# Exploring a minibinder's interface with Pedobacter sortase

The target is sortase from Pedobacter.

Target sequence: MGKKIALNVFYNIGLIISIFGGTWGFNNKQYLAMALFAATGIFFLYVKLQLVKEMRATLKKKEAELKG

Starting binder: DSDDDEEELEELLEKLTEKMKKNPHATPSYIKFQVKLVAMAFKNVKKNLAGSPSIKKIAISILIDILKSIKIEMDLLA

Here is the predicted structure of the unmutated complex.
Amino acid sequence: MGKKIALNVFYNIGLIISIFGGTWGFNNKQYLAMALFAATGIFFLYVKLQLVKEMRATLKKKEAELKG
Amino acid sequence: DSDDDEEELEELLEKLTEKMKKNPHATPSYIKFQVKLVAMAFKNVKKNLAGSPSIKKIAISILIDILKSIKIEMDLLA
């Protein structure tokens, strides 16, 4: 579980970098660079969705134990 | 070009900041760093994508997803 949190942190930072890079590429008419940042962002989102599902399932189990 | 998304992001950012304030010793630096980065990215998107509502909406949606995952990180540590 600690490993999954660390991966989520890494992907969050990567996504933020992709947003900054994509914004720069769009504003400077560097559309090839924008496409590369967008592709990187899509990849990070895809992998992150699987991680978030696992993290949310763990949280739901933990919350049920605390409530009960 | 949805102002609802910007409001949602602002509310979630404020909620996480208040949660960190309630538990200052329980909030690791890597969580605080992520929240700060999201705040910086939001400011950048509002400034630099103001003329491109479709792209701004996508960026804001991603930032919201990031904040939601940060909240899960915080809740798992609690």

All structures and outcomes here are computed rather than measured, and come from assessing the interface in predicted complexes.

## Design 1

Problem: In the binder's third helix, Ile66 rests against target Asn12, Leu15 and Ile16, and Asp75 against target Leu59. What do Ile66Met and Asp75Pro do?

Solution: The modelled interaction gets weaker, so the starting binder remains the working design. Both positions keep their partners, but binder Leu76 leaves target Ile5, and binder Ala78 loses its backbone hydrogen bond to target Lys62. Proline may distort the helix end, though methionine could also contribute.

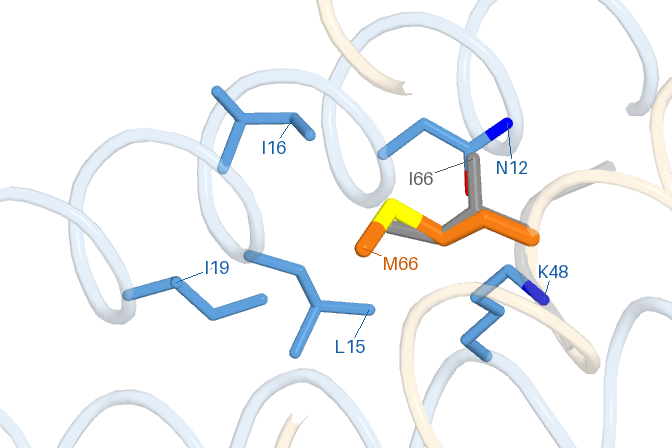
Ile66Met near target Asn12, Leu15 and Ile16, with the old side chain gray, the new one orange and target residues blue. Each close-up shows one of several predicted models, with close polar atoms joined by dashes; the text follows the consensus of the predictions, so the two can differ.

## Design 2

Problem: In the binder's second helix, Leu37 meets target Ile13 and Ile16, and Ala41 meets target Phe20. Binder Asp65 and Ile70 graze target Lys48 and Asn12, respectively. What follows from Leu37Gly, Ala41Gln, Asp65Ser and Ile70Phe?

Solution: The modelled interaction becomes much weaker, and the binder cannot be placed reliably. Glycine removes a hydrophobic side chain and may loosen the helix, but no mutation can be singled out.

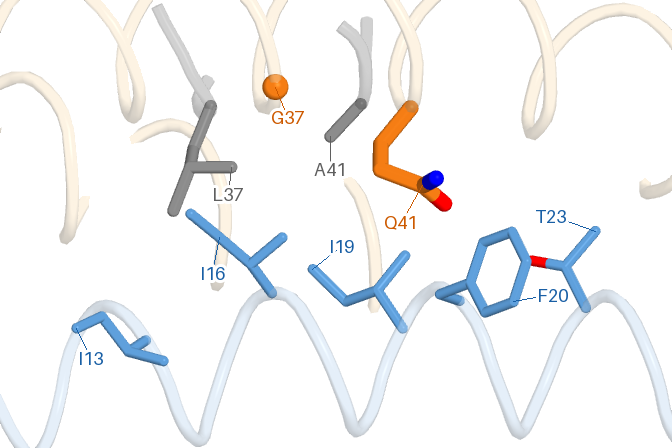
Ala41Gln and Leu37Gly beside target Ile13, Ile16 and Phe20.

## Design 3

Problem: Binder Gln34 and Ile66 both contact target Asn12, while binder Ser69 hydrogen-bonds to target Asn8, Asn12 and Lys48. Binder Leu76 lies among target Ile5, Met55, Thr58 and Leu59. How do Gln34Ser, Ile66Ser, Ser69Glu and Leu76Tyr fare?

Solution: They leave the modelled interaction far weaker, with no dependable bound arrangement. Disturbing the polar cluster and its hydrophobic surroundings together is a plausible cause.

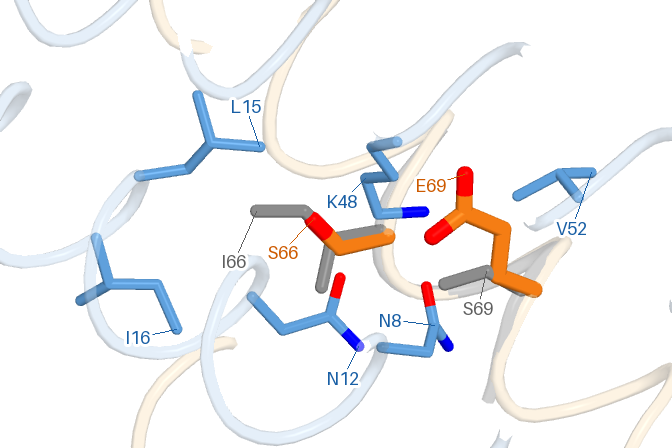
Ser69Glu and Ile66Ser, overlaid on the working design's pose, with target Asn8, Asn12, Ile16 and Lys48.

## Design 4

Problem: Two small binder residues, Ala41 and Ser69, face target Phe20 and the target's Asn8, Asn12 and Lys48 cluster, respectively. What happens with Ala41Val and Ser69Ile?

Solution: A much weaker modelled interaction results, and the binder's position is uncertain. Isoleucine lacks serine's hydrogen-bonding hydroxyl, and either branched replacement might crowd a closely fitted site.

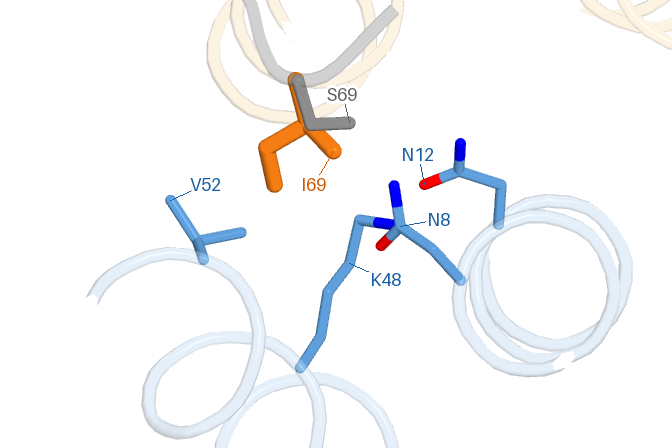
Ser69Ile among target Asn8, Asn12, Lys48 and Val52.

## Design 5

Problem: Target Asn12 hydrogen-bonds with binder Gln34 and Ser69, lies against binder Ile66 and brushes binder Ile70. What is the effect of Gln34Leu, Ile66Tyr, Ser69Phe and Ile70Asn?

Solution: The modelled interaction weakens sharply, and no trustworthy complex emerges. Two hydrogen-bonding side chains disappear while two rings arrive, which probably leaves the target asparagine crowded and short of partners.

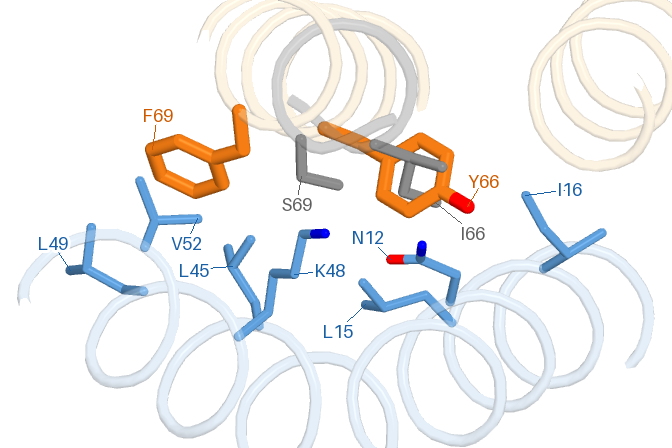
Ser69Phe and Ile66Tyr with target Asn12, Leu15, Ile16 and Lys48.

## Design 6

Problem: In the binder's third helix, Lys57 has no consistent target partner, while Ile72 leans on target Met55 and Arg56. What comes of Lys57Ala and Ile72Leu?

Solution: The modelled interaction gets stronger, and both mutations enter the working design. Leu72 keeps the same partners, and binder Leu77 now reaches target Ile5. Alanine and leucine both suit helices, so a steadier or better seated helix is possible, although their contributions cannot be separated.

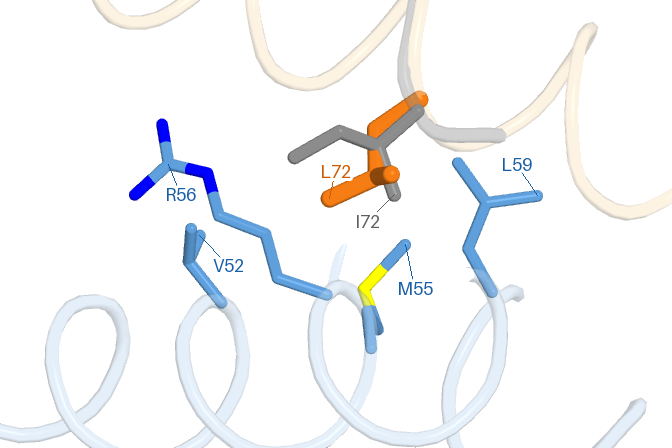
Ile72Leu facing target Val52, Met55, Arg56 and Leu59.

## Design 7

Problem: Binder Leu37 now contacts target Ile16, and binder Ile55, early in the third helix, contacts target Phe26. How do Leu37Phe and Ile55Val compare?

Solution: The modelled interaction stays about the same, and neither mutation is kept. Phe37 spreads across target Ile16, Ile17 and Phe20, and Val55 retains its partner, but binder Ile62 loses target Leu15. The gains and losses may cancel.

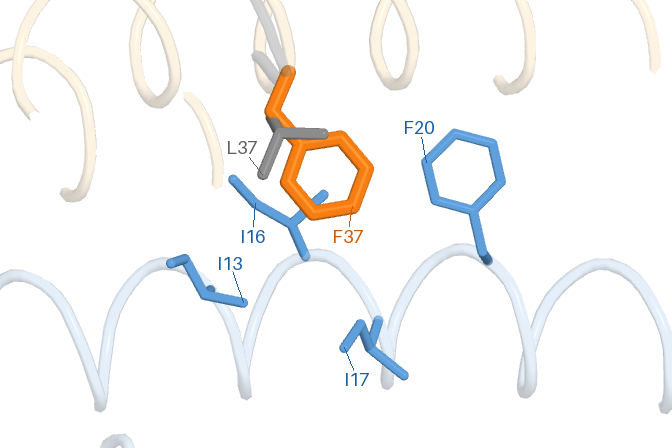
Leu37Phe alongside target Ile13, Ile16, Ile17 and Phe20.

## Design 8

Problem: Along the binder's third helix, Asp65 grazes target Lys48, Ile66 covers target Asn12, Leu15 and Ile16, and Leu72 meets target Met55 and Arg56. Binder Glu73 touches target Ile5 and hydrogen-bonds to target Asn8. What do Asp65Lys, Ile66Thr, Leu72Tyr and Glu73Ser change?

Solution: The modelled interaction gets much weaker. Thr66 loses target Leu15, Tyr72 trades target Met55 for Val52, and Ser73 keeps its hydrogen bond but loses target Ile5. New contacts, including a backbone hydrogen bond between Lys65 and target Lys48, apparently cannot replace that hydrophobic packing.

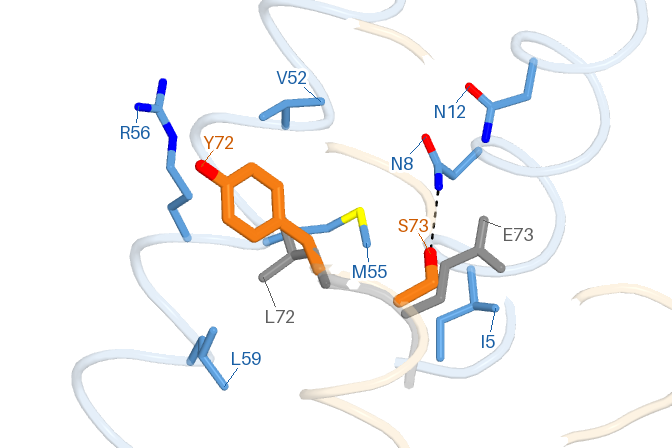
Leu72Tyr and Glu73Ser near target Ile5, Asn8, Val52, Met55 and Arg56.

## Design 9

Problem: Binder Tyr30 covers target Ile5 and Val9, and binder Leu72 touches target Met55 and Arg56. Binder Gln34 and Glu73 hydrogen-bond to target Asn12 and Asn8, respectively. What about Tyr30Arg, Gln34Asn, Leu72Arg and Glu73Lys?

Solution: The result is a far weaker modelled interaction without a reliable placement. The added positive charges probably suit neither the hydrophobic surface nor target Arg56.

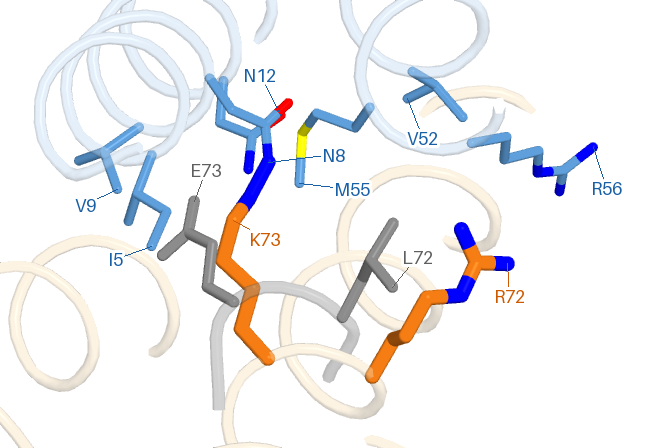
Glu73Lys and Leu72Arg with target Ile5, Asn8, Met55 and Arg56.

## Design 10

Problem: Near the binder's C-terminus, Asp75 touches target Leu59 and Leu77 touches target Ile5. Where do Asp75Phe and Leu77Tyr lead?

Solution: They weaken the modelled interaction. Phe75 finds no additional partner, while Tyr77 leaves target Ile5 and only skims target Lys62. Other contacts shift both ways, with binder Leu76 losing target Met1. The rings may fit this helix end poorly.

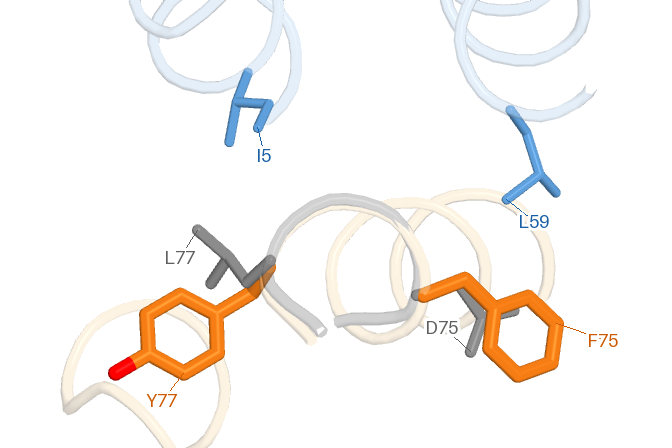
Asp75Phe and Leu77Tyr with target Ile5 and Leu59.

## Design 11

Problem: Binder Leu37 and Ile66 share target Ile16, binder Leu63 meets target Ile19, and binder Glu73 engages target Ile5 and Asn8. How does the interface respond to Leu37Phe, Leu63Met, Ile66Ser and Glu73Arg?

Solution: The modelled interaction is much weaker, and the geometry is too uncertain to assign contacts. Leu37Phe is tolerated in design 7, so suspicion falls more on the others, particularly the lost bulk at 66 and reversed charge at 73.

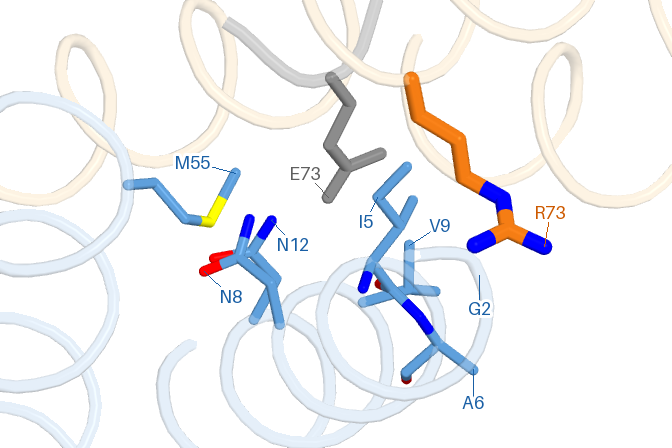
Glu73Arg near target Ile5, Asn8, Val9 and Asn12.

## Design 12

Problem: Binder Asn48, ending the second helix, has a backbone hydrogen bond with target Asn27. Binder Glu73 rests on target Ile5 and hydrogen-bonds to target Asn8. What do Asn48Gln and Glu73Tyr bring?

Solution: The modelled interaction comes out weaker. Gln48 hydrogen-bonds to target Asn27 and adds target Thr23. Tyr73 contacts target Ile5 and Met55 but gives up the Asn8 bond, and binder Tyr30 loses target Ile5. The losses around position 73 seem the likelier cause.

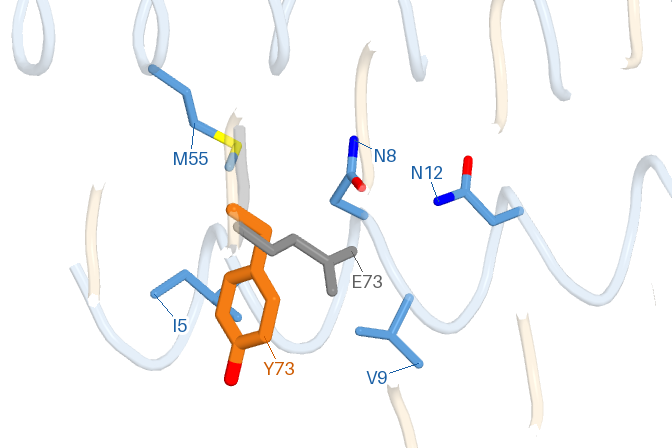
Glu73Tyr beside target Ile5, Asn8 and Met55.

## Design 13

Problem: On the binder's second helix, Phe33 meets target Ile13, Val38 brushes target Ile16, and Asn44 meets target Phe20. On the third, Ile62 contacts target Leu15, Ile19 and Leu45. What follows from Phe33Ile, Val38Thr, Asn44Asp and Ile62Thr?

Solution: The modelled interaction is essentially unchanged, and the working design stays as it is. Ile33 has no lasting contact, Thr62 keeps only target Ile19, and the other two retain their partners. The lost packing may be dispensable, or offset by something the contacts do not show.

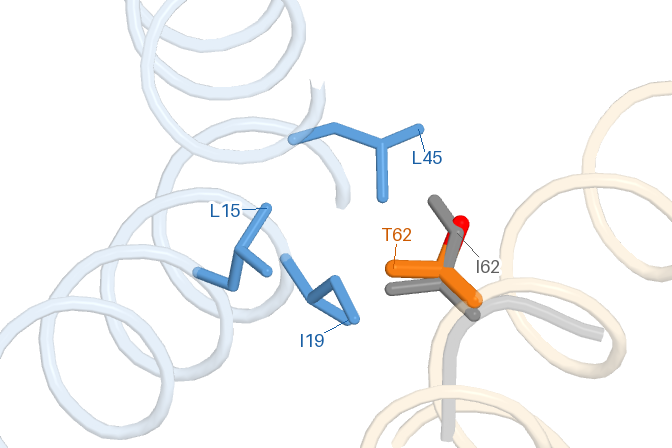
Ile62Thr with target Leu15, Ile19 and Leu45.

## Design 14

Problem: Binder Gln34 hydrogen-bonds to target Asn12, which binder Ile70 grazes. Binder Asn48 bonds to target Asn27, and binder Leu76 nestles among target Met1, Ile5, Met55, Thr58 and Leu59. How do Gln34Phe, Asn48Glu, Ile70Arg and Leu76Phe fare?

Solution: The modelled interaction weakens greatly, leaving no credible docked arrangement. Phenylalanine cannot reproduce glutamine's side-chain hydrogen bond, and the larger residues may push the helices off the target.

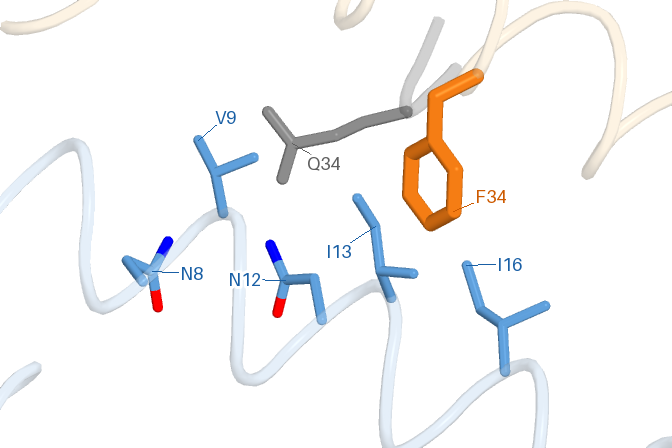
Gln34Phe, superimposed on the working design's pose, near target Val9, Asn12 and Ile13.

## Design 15

Problem: Binder Ile55 lies against target Phe26, and the binder's terminal Ala78 has a backbone hydrogen bond with target Lys62. What happens with Ile55Phe and Ala78Asp?

Solution: The modelled interaction holds roughly steady, and the mutations are not carried forward. Phe55 adds target Gly22, Thr23 and Met34, but Asp78 loses the terminal bond and binder Leu77 leaves target Ile5. A gain at one end may balance losses at the other.

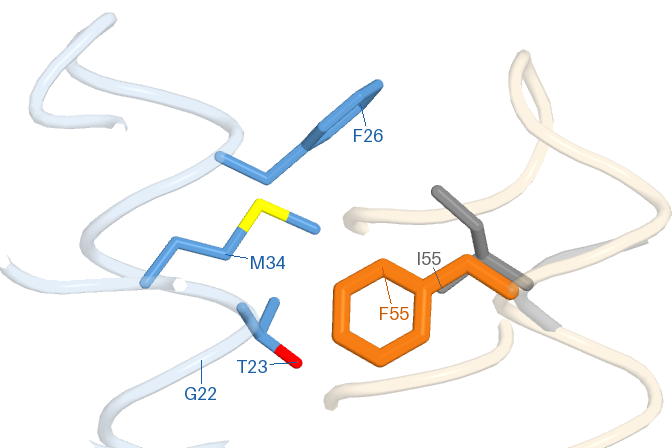
Ile55Phe among target Gly22, Thr23, Phe26 and Met34.

## Design 16

Problem: Binder Ser69 bonds to the target's polar cluster, while binder Leu72, Asp75 and Leu76 cover the patch around target Met55 and Leu59. What is the effect of Ser69Thr, Leu72Met, Asp75Leu and Leu76Ala?

Solution: The modelled interaction gets weaker. Thr69 keeps the same hydrogen-bond partners, Met72 adds target Val52 and Leu59, and Leu75 stays on target Leu59. Ala76, however, no longer reaches target Met55, Thr58 or Leu59, and the resulting gap plausibly outweighs those additions.

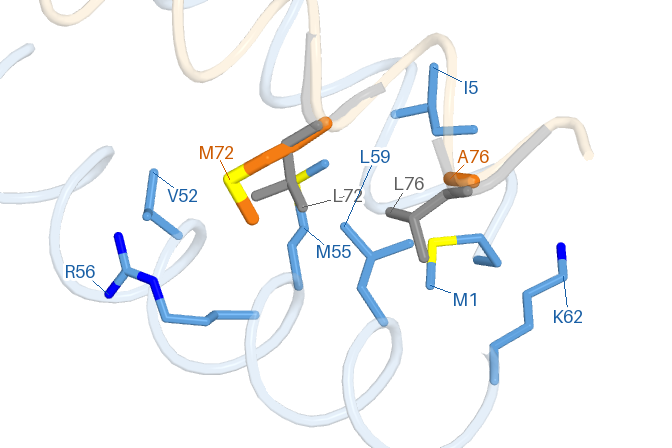
Leu76Ala and Leu72Met facing target Ile5, Val52, Met55 and Leu59.

## Design 17

Problem: Binder Asp1 has no regular target contact. Binder Asn44 and Ile55 touch target Phe20 and Phe26, respectively, and binder Ile62 meets target Leu15, Ile19 and Leu45. What comes of Asp1Ser, Asn44Asp, Ile55Leu and Ile62Thr?

Solution: The modelled interaction gets much stronger, and all four mutations join the working design. Asp44 and Leu55 keep their partners, Thr62 retains only target Ile19, Ser1 stays uninvolved, and binder Asn48 gains target Thr23. These contacts do not explain so large a change. Asn44Asp and Ile62Thr also occur in design 13 without net benefit, so Ile55Leu or Asp1Ser may matter, or that design's other mutations may mask a gain.

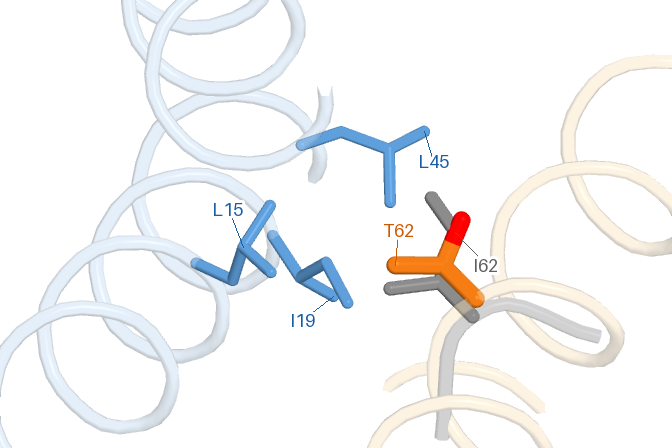
Ile62Thr beside target Leu15, Ile19 and Leu45.

## What the predictions favor

Design 17 is the best overall, with a much stronger modelled interaction than the starting binder. It carries Asp1Ser, Asn44Asp, Ile55Leu, Lys57Ala, Ile62Thr and Ile72Leu.

Final binder: SSDDDEEELEELLEKLTEKMKKNPHATPSYIKFQVKLVAMAFKDVKKNLAGSPSLKAIAISTLIDILKSIKLEMDLLA

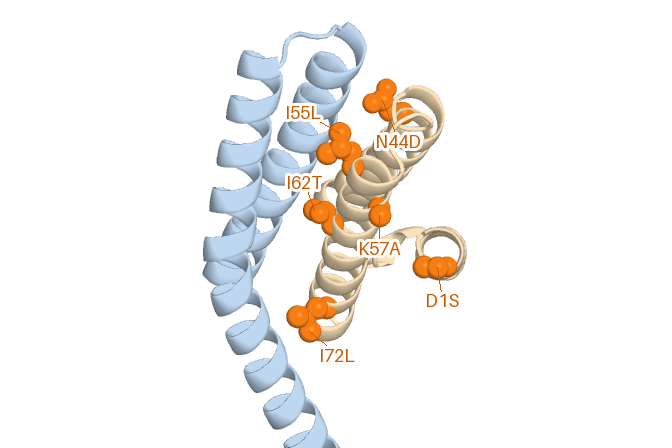
The final complex, with the target pale blue, the binder pale orange and side chains that differ from the start as orange spheres.

The predictions favor two binder helices that surround a small polar center with hydrophobic packing. Because the mutations come in groups, preferences at single positions are inferences. At the center, binder Gln34, Ser69 and Glu73 supply hydrogen bonds to the target's Asn8, Asn12 and Lys48 cluster, with position 69 apparently suited to a small hydroxyl side chain.

Around them, medium aliphatic residues are favored: binder Ile66 against target Leu15 and Ile16, and binder Leu72, Leu76 and Leu77 over the patch formed by target Ile5, Met55 and Leu59. Binder Tyr30, Leu37 and the small Ala41 line the target helix from Ile5 to Phe20, and binder Leu55 meets target Phe26. There is more freedom at binder positions 37 and 55, which accept phenylalanine, and at 44 and 62, which accept aspartate and threonine, respectively.

The predictions disfavor combinations that crowd the polar center or strip its hydrogen bonds, shrink binder Ile66 or Leu76, put positive charge at 72 or 73, or place glycine or proline in the contacting helices. Aromatic rings near the end of the third helix also consistently accompany weaker modelled interactions.